# Swaps in a minibinder against a TfoX family protein

The target was a TfoX family protein from Pseudomonadota.

Target sequence: MSDFRAFVEELFAGFGPVRLRRMFGVTGLFANDVIFGLIDEDTIYLKADEALKTELVAEGSVAWVYRFAAEPVAIGSYWRLPEAALDDPDAAAAWARKALAVAEAKAAGKKPKPRNPEVARRS

Starting binder: SEEEEDLDPNKPLSEKQLNAFKRAKENLESEDARRIRKKEKMVKELRARGDLKAAQKLAADVERMKRAIEEVAEDLEEVIDGNSKQ

Predicted complex (target, then binder):
Amino acid sequence: MSDFRAFVEELFAGFGPVRLRRMFGVTGLFANDVIFGLIDEDTIYLKADEALKTELVAEGSVAWVYRFAAEPVAIGSYWRLPEAALDDPDAAAAWARKALAVAEAKAAGKKPKPRNPEVARRS
Amino acid sequence: SEEEEDLDPNKPLSEKQLNAFKRAKENLESEDARRIRKKEKMVKELRARGDLKAAQKLAADVERMKRAIEEVAEDLEEVIDGNSKQ
Repeated sequence: MSDFRAFVEELFAGFGPVRLRRMFGVTGLFANDVIFGLIDEDTIYLKADEALKTELVAEGSVAWVYRFAAEPVAIGSYWRLPEAALDDPDAAAAWARKALAVAEAKAAGKKPKPRNPEVARRS
Repeated sequence: SEEEEDLDPNKPLSEKQLNAFKRAKENLESEDARRIRKKEKMVKELRARGDLKAAQKLAADVERMKRAIEEVAEDLEEVIDGNSKQ
């Protein structure tokens, strides 16, 4: 567990600082207070929309399986980091950037757009 | 024989799978809520002692935890919502 935390932090060092936090029986994977993935049983899963899911599946990814229920359930919002990326930090960073963009786009859909307070004197 | 279904996030859940998933999600939410309540009690205790910097730092951490939990909960809820079509 702690060894895998260090592996994850090193793997994504080129992407940027990541934070790991327990939730829902797994470990959430964060950049700048935005969750972009999670870790379950030493496996990294990335938050994905339909386009990113298609790319990940092409590289052999599978959906996160939620095994905390008596009947396991596949979760379509999270997809495994491709195995090829586990020893290729540049590839891992590229996937992480795409996952972060998905997470930020979801959050941006909920935020009001900023206004130009001083310039917007428009009068 | 009776076999485990292939796991496919696009495949509708059986009623058994859906009920088990809802129960597990609720149980894990309750565990996270208990952890949060403990931290909220600690915030109150720190404030009562006058340790306001520590209280503010822990309160901010609690709010980040709540937001993260809510985001994952929404992702898990989509499984339930996606399965509610006829």

All structures here were predicted, and every binding outcome was computed from their interfaces rather than measured.

## Step 1: A24I

Binder A24, in helix 1, rested against target F68 and A69. With isoleucine there, predicted affinity fell. I24 kept only the F68 contact, suggesting too little room for a branched side chain.

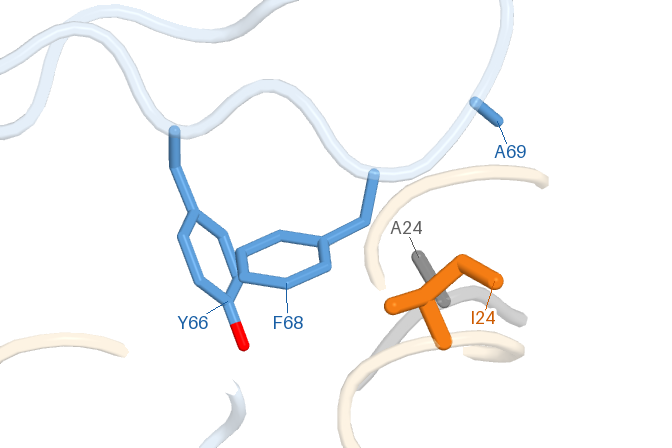
A24I beside target Y66, F68 and A69, with the old side chain gray, the new one orange and target residues blue. These views use one predicted model apiece and draw its polar contacts as dashes; the description keeps to bonds found in a majority of the models.

## Step 2: E74D

In helix 2, binder E74 formed a salt bridge with target K110. Shortening it left predicted affinity about level. D74 still reached K110, so either acid apparently served, although binder D61 lost its bridge to target R21.

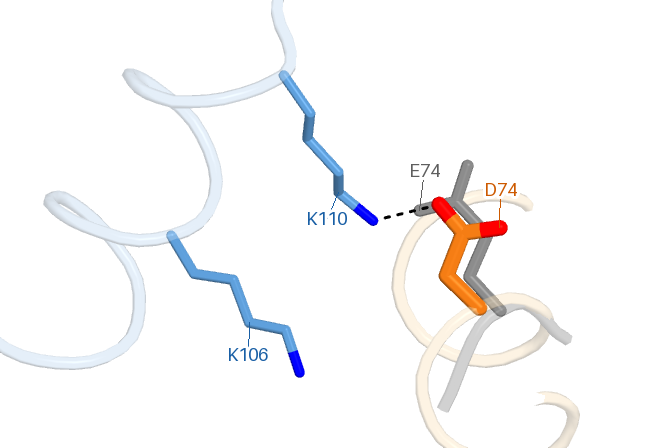
E74D with target K106 and K110.

## Step 3: D32A/E78M

Binder D32 hydrogen-bonded to the backbone of target F24, while binder E78 bonded to target S77 and paired with K106. The design ranked about the same as the start. Both replacements only grazed the target, suggesting that these polar links were dispensable here.

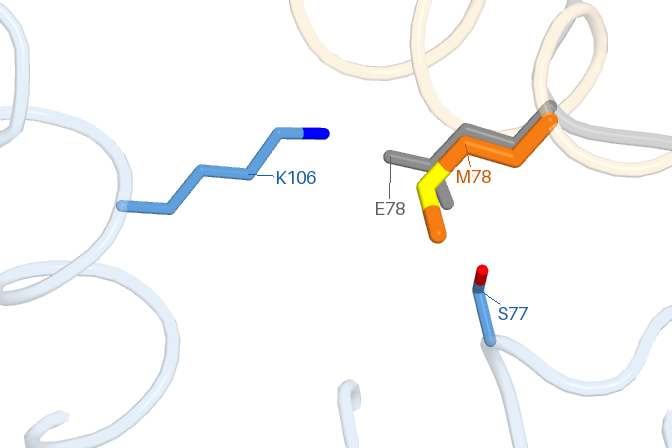
E78M with target S77 and K106.

## Step 4: L28G/A60K

Binder L28 lay against target F24, Y66 and F68; binder A60 had no steady partner. Predicted affinity hardly moved. G28 merely brushed F24 and K60 found no partner, so the contacts did not explain why losing that packing cost so little.

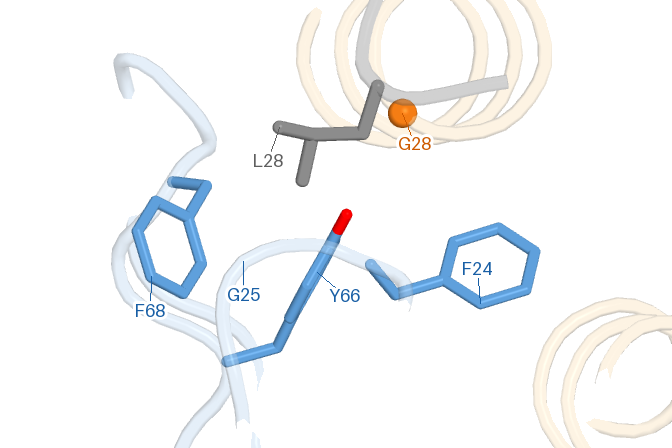
L28G with target F24, Y66 and F68.

## Step 5: E4Q/M65W

Binder E4, in the opening loop, made no lasting contact, and M65 in helix 2 only skimmed target R21. Predicted affinity rose, making this the running best. Q4 stayed free, while W65 packed against R21 and hydrogen-bonded to the backbone of target R22. An indole suits the flat face of arginine and probably drove the gain, though neither swap was tested alone.

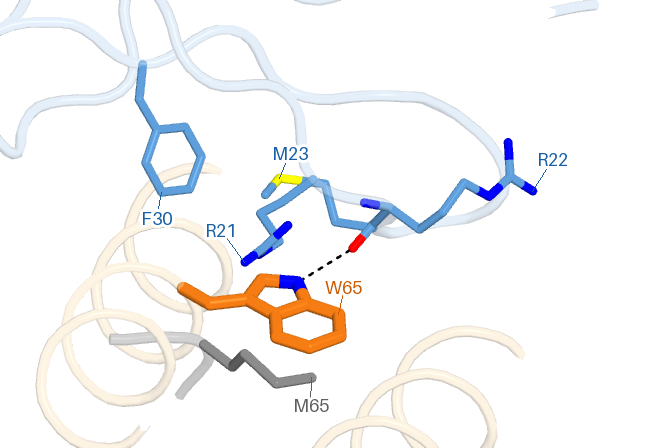
M65W with target R21, R22, M23 and F30.

## Step 6: E71W/L76M

Binder E71 touched target I35 and bridged to K47 and K110; binder L76 nestled among target F24, W64, Y66 and I75. The pair ranked worse than the running best. W71 met target V34, I35 and A107 without salt bridges, and M76 retained only F24 and Y66. Either the lost charge or the thinner packing could have been responsible.

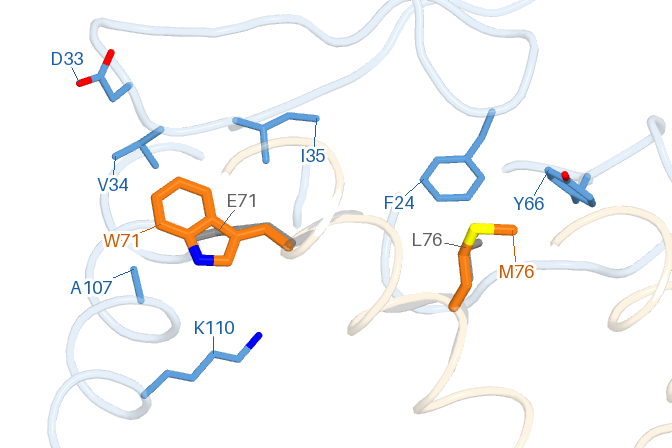
E71W/L76M with target F24, V34, I35, Y66 and A107.

## Step 7: D32N/D75E

Binder D32 contacted target M23 and the F24 backbone. Binder D75 bridged to target K47 and K106, packed against S77 and Y78, and hydrogen-bonded to Y78. Predicted affinity fell sharply, and the binder could not be placed reliably. Since position 32 had tolerated alanine, the likelier cause was a glutamate too long for the polar network at 75.

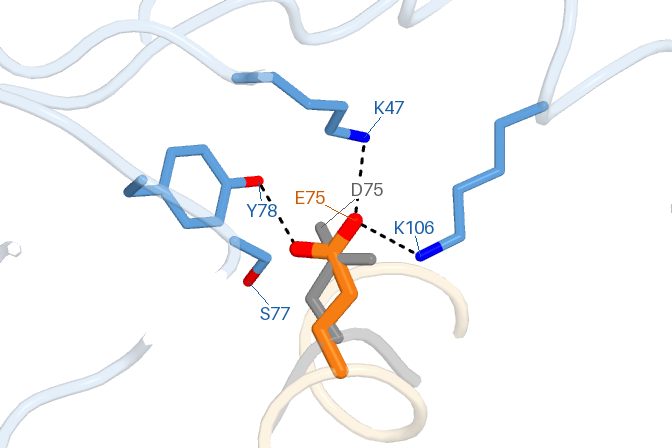
D75E with target K47, S77, Y78 and K106.

## Step 8: A24G

In the running best, binder A24 leaned on target A69. Removing its methyl group increased predicted affinity, and the swap was kept. G24 made only glancing contact with target F68. Together with the isoleucine result, this suggested that helix 1 fitted this target loop best with minimal bulk.

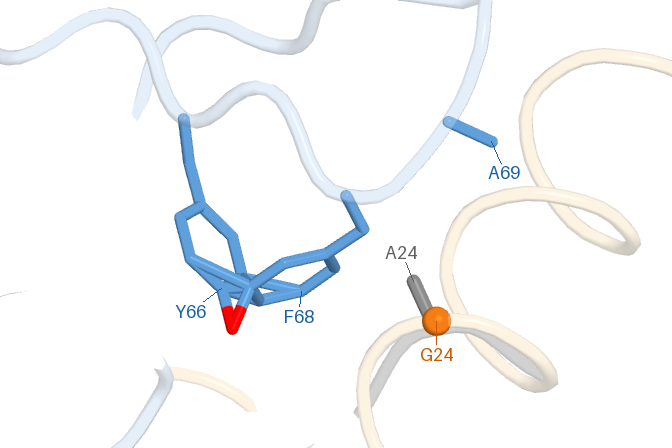
A24G with target Y66, F68 and A69.

## Step 9: Q4E/P9N

Binder Q4 now touched target P72, and binder P9 sat against target A63, A74, G76 and W79. Predicted affinity decreased. E4 had no steady partner, N9 kept only A74, and binder L7 lost its packing too. Proline's rigid, nonpolar ring may have anchored the loop, though its effect was not isolated.

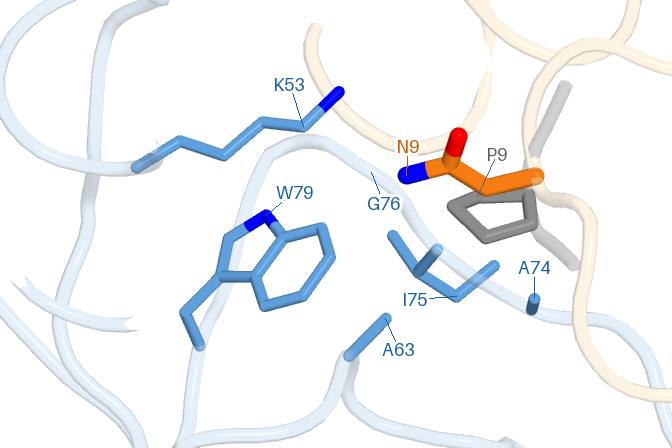
P9N with target A63, A74, G76 and W79.

## Step 10: L28V/D61L

Binder L28 contacted target F24, Y66 and F68, while binder D61 paired with target R19. This variant ranked far worse. V28 lost Y66, and L61 gave up the salt bridge, scarcely reaching target R21. Because glycine had been tolerated at 28, suspicion fell on replacing an acid with leucine beside arginines, although valine's branching could also have mattered.

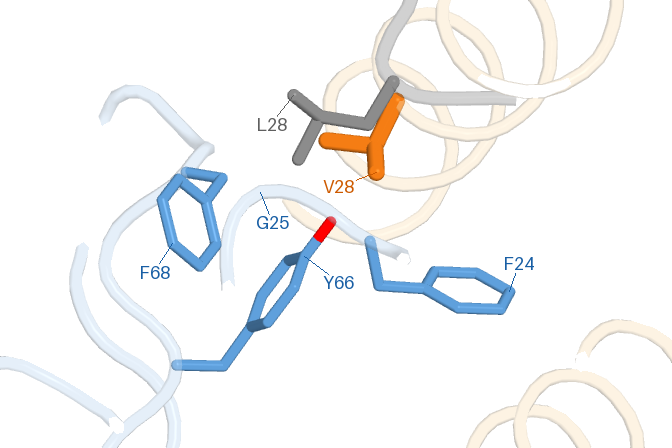
L28V with target F24, Y66 and F68.

## Step 11: D75S

Binder D75 engaged target K47, K106, S77 and Y78. With this single swap, predicted affinity fell steeply. Serine stayed near those residues but formed neither the salt bridges nor the Y78 hydrogen bond. The site appeared to need a short, negatively charged side chain between the lysines.

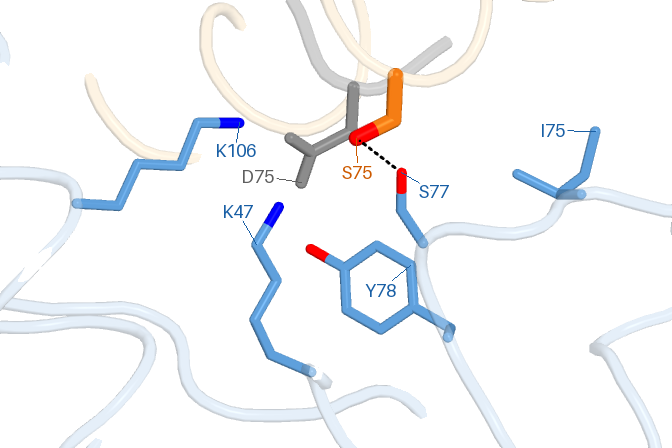
D75S with target K47, S77, Y78 and K106.

## Step 12: A68G/E71D

Binder A68 rested on target F30 and I35, while binder E71 now only brushed target I35, K47 and A107. The design ranked better, and both swaps were carried forward. G68 made faint contacts, and D71 settled against I35. Trimming may have let helix 2 seat more comfortably, but neither swap could be credited alone.

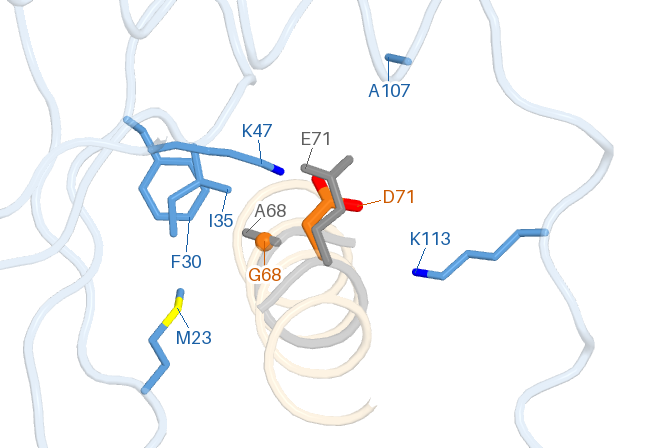
A68G/E71D with target M23, F30, I35 and K47.

## Step 13: E70I/D75P

Binder E70 paired with target K113, and binder D75 held its network around target K47, Y78 and K106. A large decrease in predicted affinity followed, with no dependable binding arrangement. Proline removed the aspartate's charge and probably distorted helix 2; losing the K113 bridge may have added to the cost.

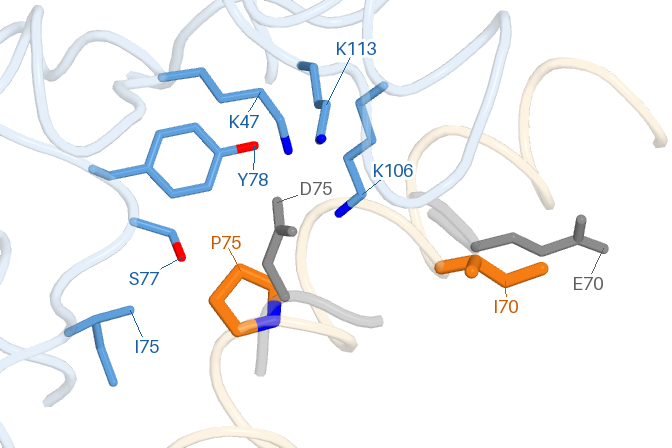
E70I/D75P with target K47, Y78, K106 and K113.

## Step 14: I69V

Binder I69 packed against target M23 and F24. Predicted affinity was essentially unchanged, so isoleucine stayed. Valine reached both residues, suggesting that the extra carbon contributed little.

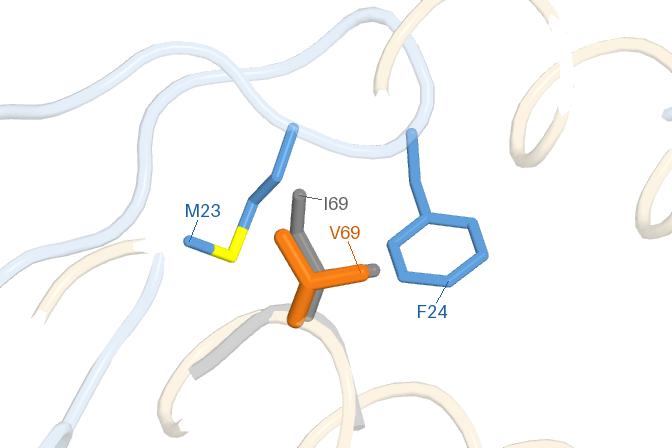
I69V with target M23 and F24.

## Step 15: D32P/D61S

Binder D32 touched target M23 and bonded to the F24 backbone; binder D61 now bridged to target R21. Predicted affinity fell a long way. P32 touched F24 without the bond, S61 offered R21 only a hydrogen bond, and binder E29 and A73 lost F24. A proline-strained helix 1, the missing charge at 61, or both could explain this.

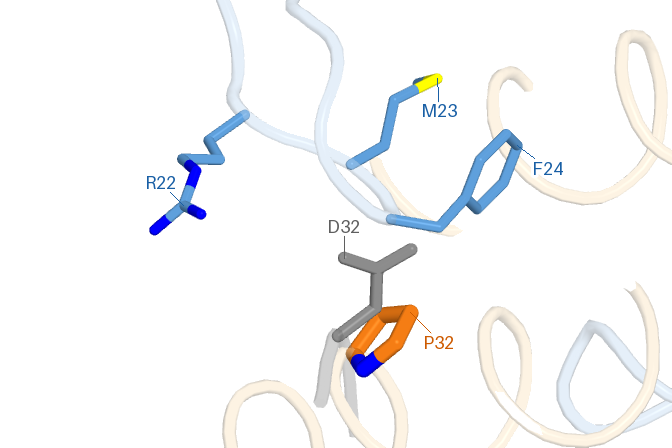
D32P with target R22, M23 and F24.

## Step 16: R64W/G82K

Binder R64 paired with target D33 but sat near the like charge of target R19; binder G82 had no stable contact. Predicted affinity increased, and this became the running best. W64 of the binder spread across target R19, R21, F30 and D33, while K82 stayed unengaged. Backbone hydrogen bonds also appeared from binder G24 and K25 to target Y66. Trading repulsion for aromatic packing plausibly helped, though the swaps were not separated.

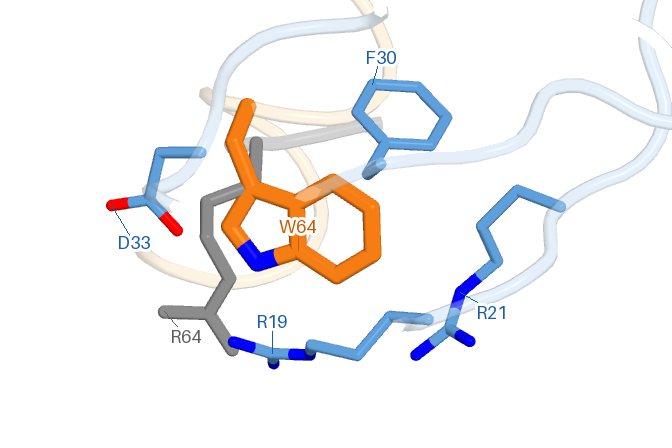
R64W with target R19, R21, F30 and D33.

## Step 17: F21V/D75L

Binder F21 lay against target Y66, V73 and I75, and binder D75 still bridged target K47 and K106. The result ranked far worse. V21 touched target F68 and V73, L75 packed without salt bridges, and the backbone bonds to Y66 vanished. Given the serine result, losing aspartate probably sufficed, leaving the cost of F21V uncertain.

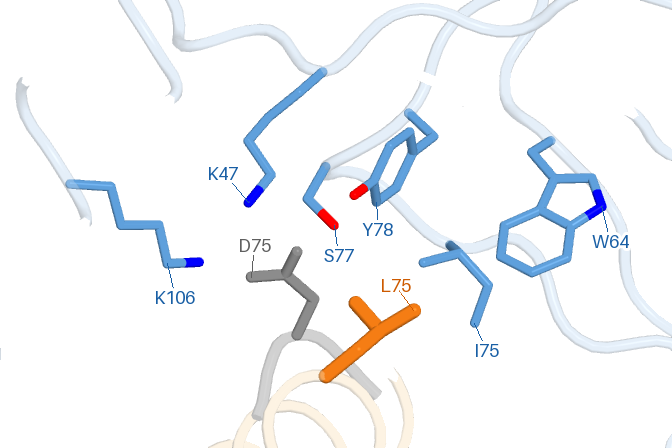
D75L with target K47, I75, Y78 and K106.

## Step 18: Q4A/D71F

Binder Q4 had no steady partner, while binder D71 touched target I35 and paired with K110. Predicted affinity held about level, and neither swap was kept. A4 remained free, and F71 packed against target I35, K47, A103 and K106, perhaps offsetting the lost salt bridge.

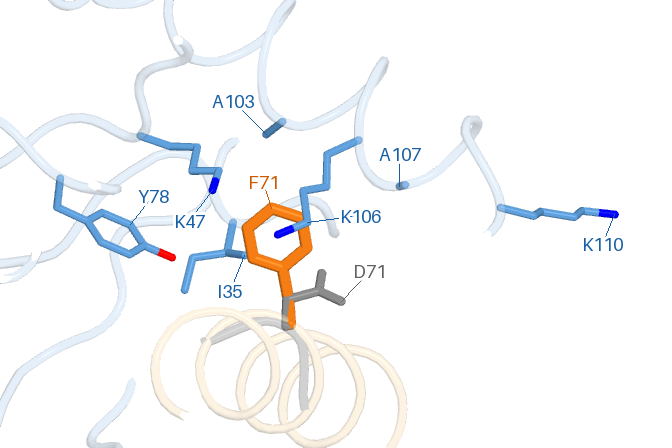
D71F with target I35, K47, A103, K106 and K110.

## The final design

The overall best came from step 16 and carried E4Q/A24G/R64W/M65W/A68G/E71D/G82K. It ranked far better than the start, with a confidently predicted interface.

Final binder: SEEQEDLDPNKPLSEKQLNAFKRGKENLESEDARRIRKKEKMVKELRARGDLKAAQKLAADVEWWKRGIEDVAEDLEEVIDKNSKQ

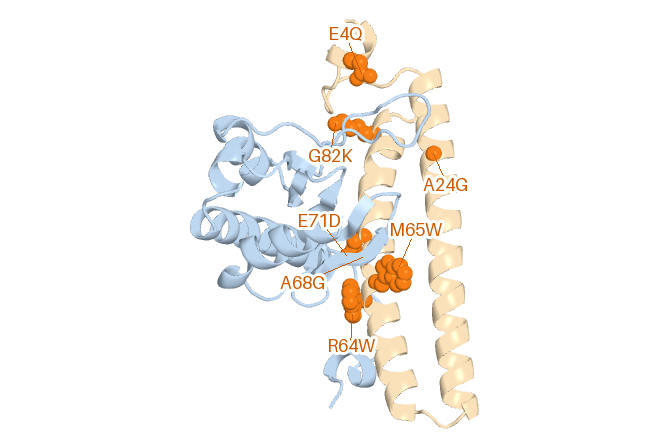
The final complex, with the target pale blue, the binder pale orange and side chains that differ from the start as orange spheres.

## What this target wants

The predictions most clearly favored aspartate at binder position 75, between target K47 and K106 and bonded to Y78. Every design replacing it ranked far worse, even with glutamate, though only serine was tested alone.

Along the target strand bearing R19 and R21, they favored tryptophans at binder 64 and 65 and an acid at 61. Elsewhere, binder P9, F21 and L76 supplied nonpolar packing. These preferences all rested on paired swaps.

Glycine was favored at binder 24, facing target F68 and A69, and glycine at binder 68 helped in combination with aspartate at 71. Binder positions 69, 74 and 78 tolerated the changes tried, and 71 also accepted phenylalanine. The predictions argued against bulk at 24 and, less directly, against neutralizing 61 or putting proline into either helix at the interface.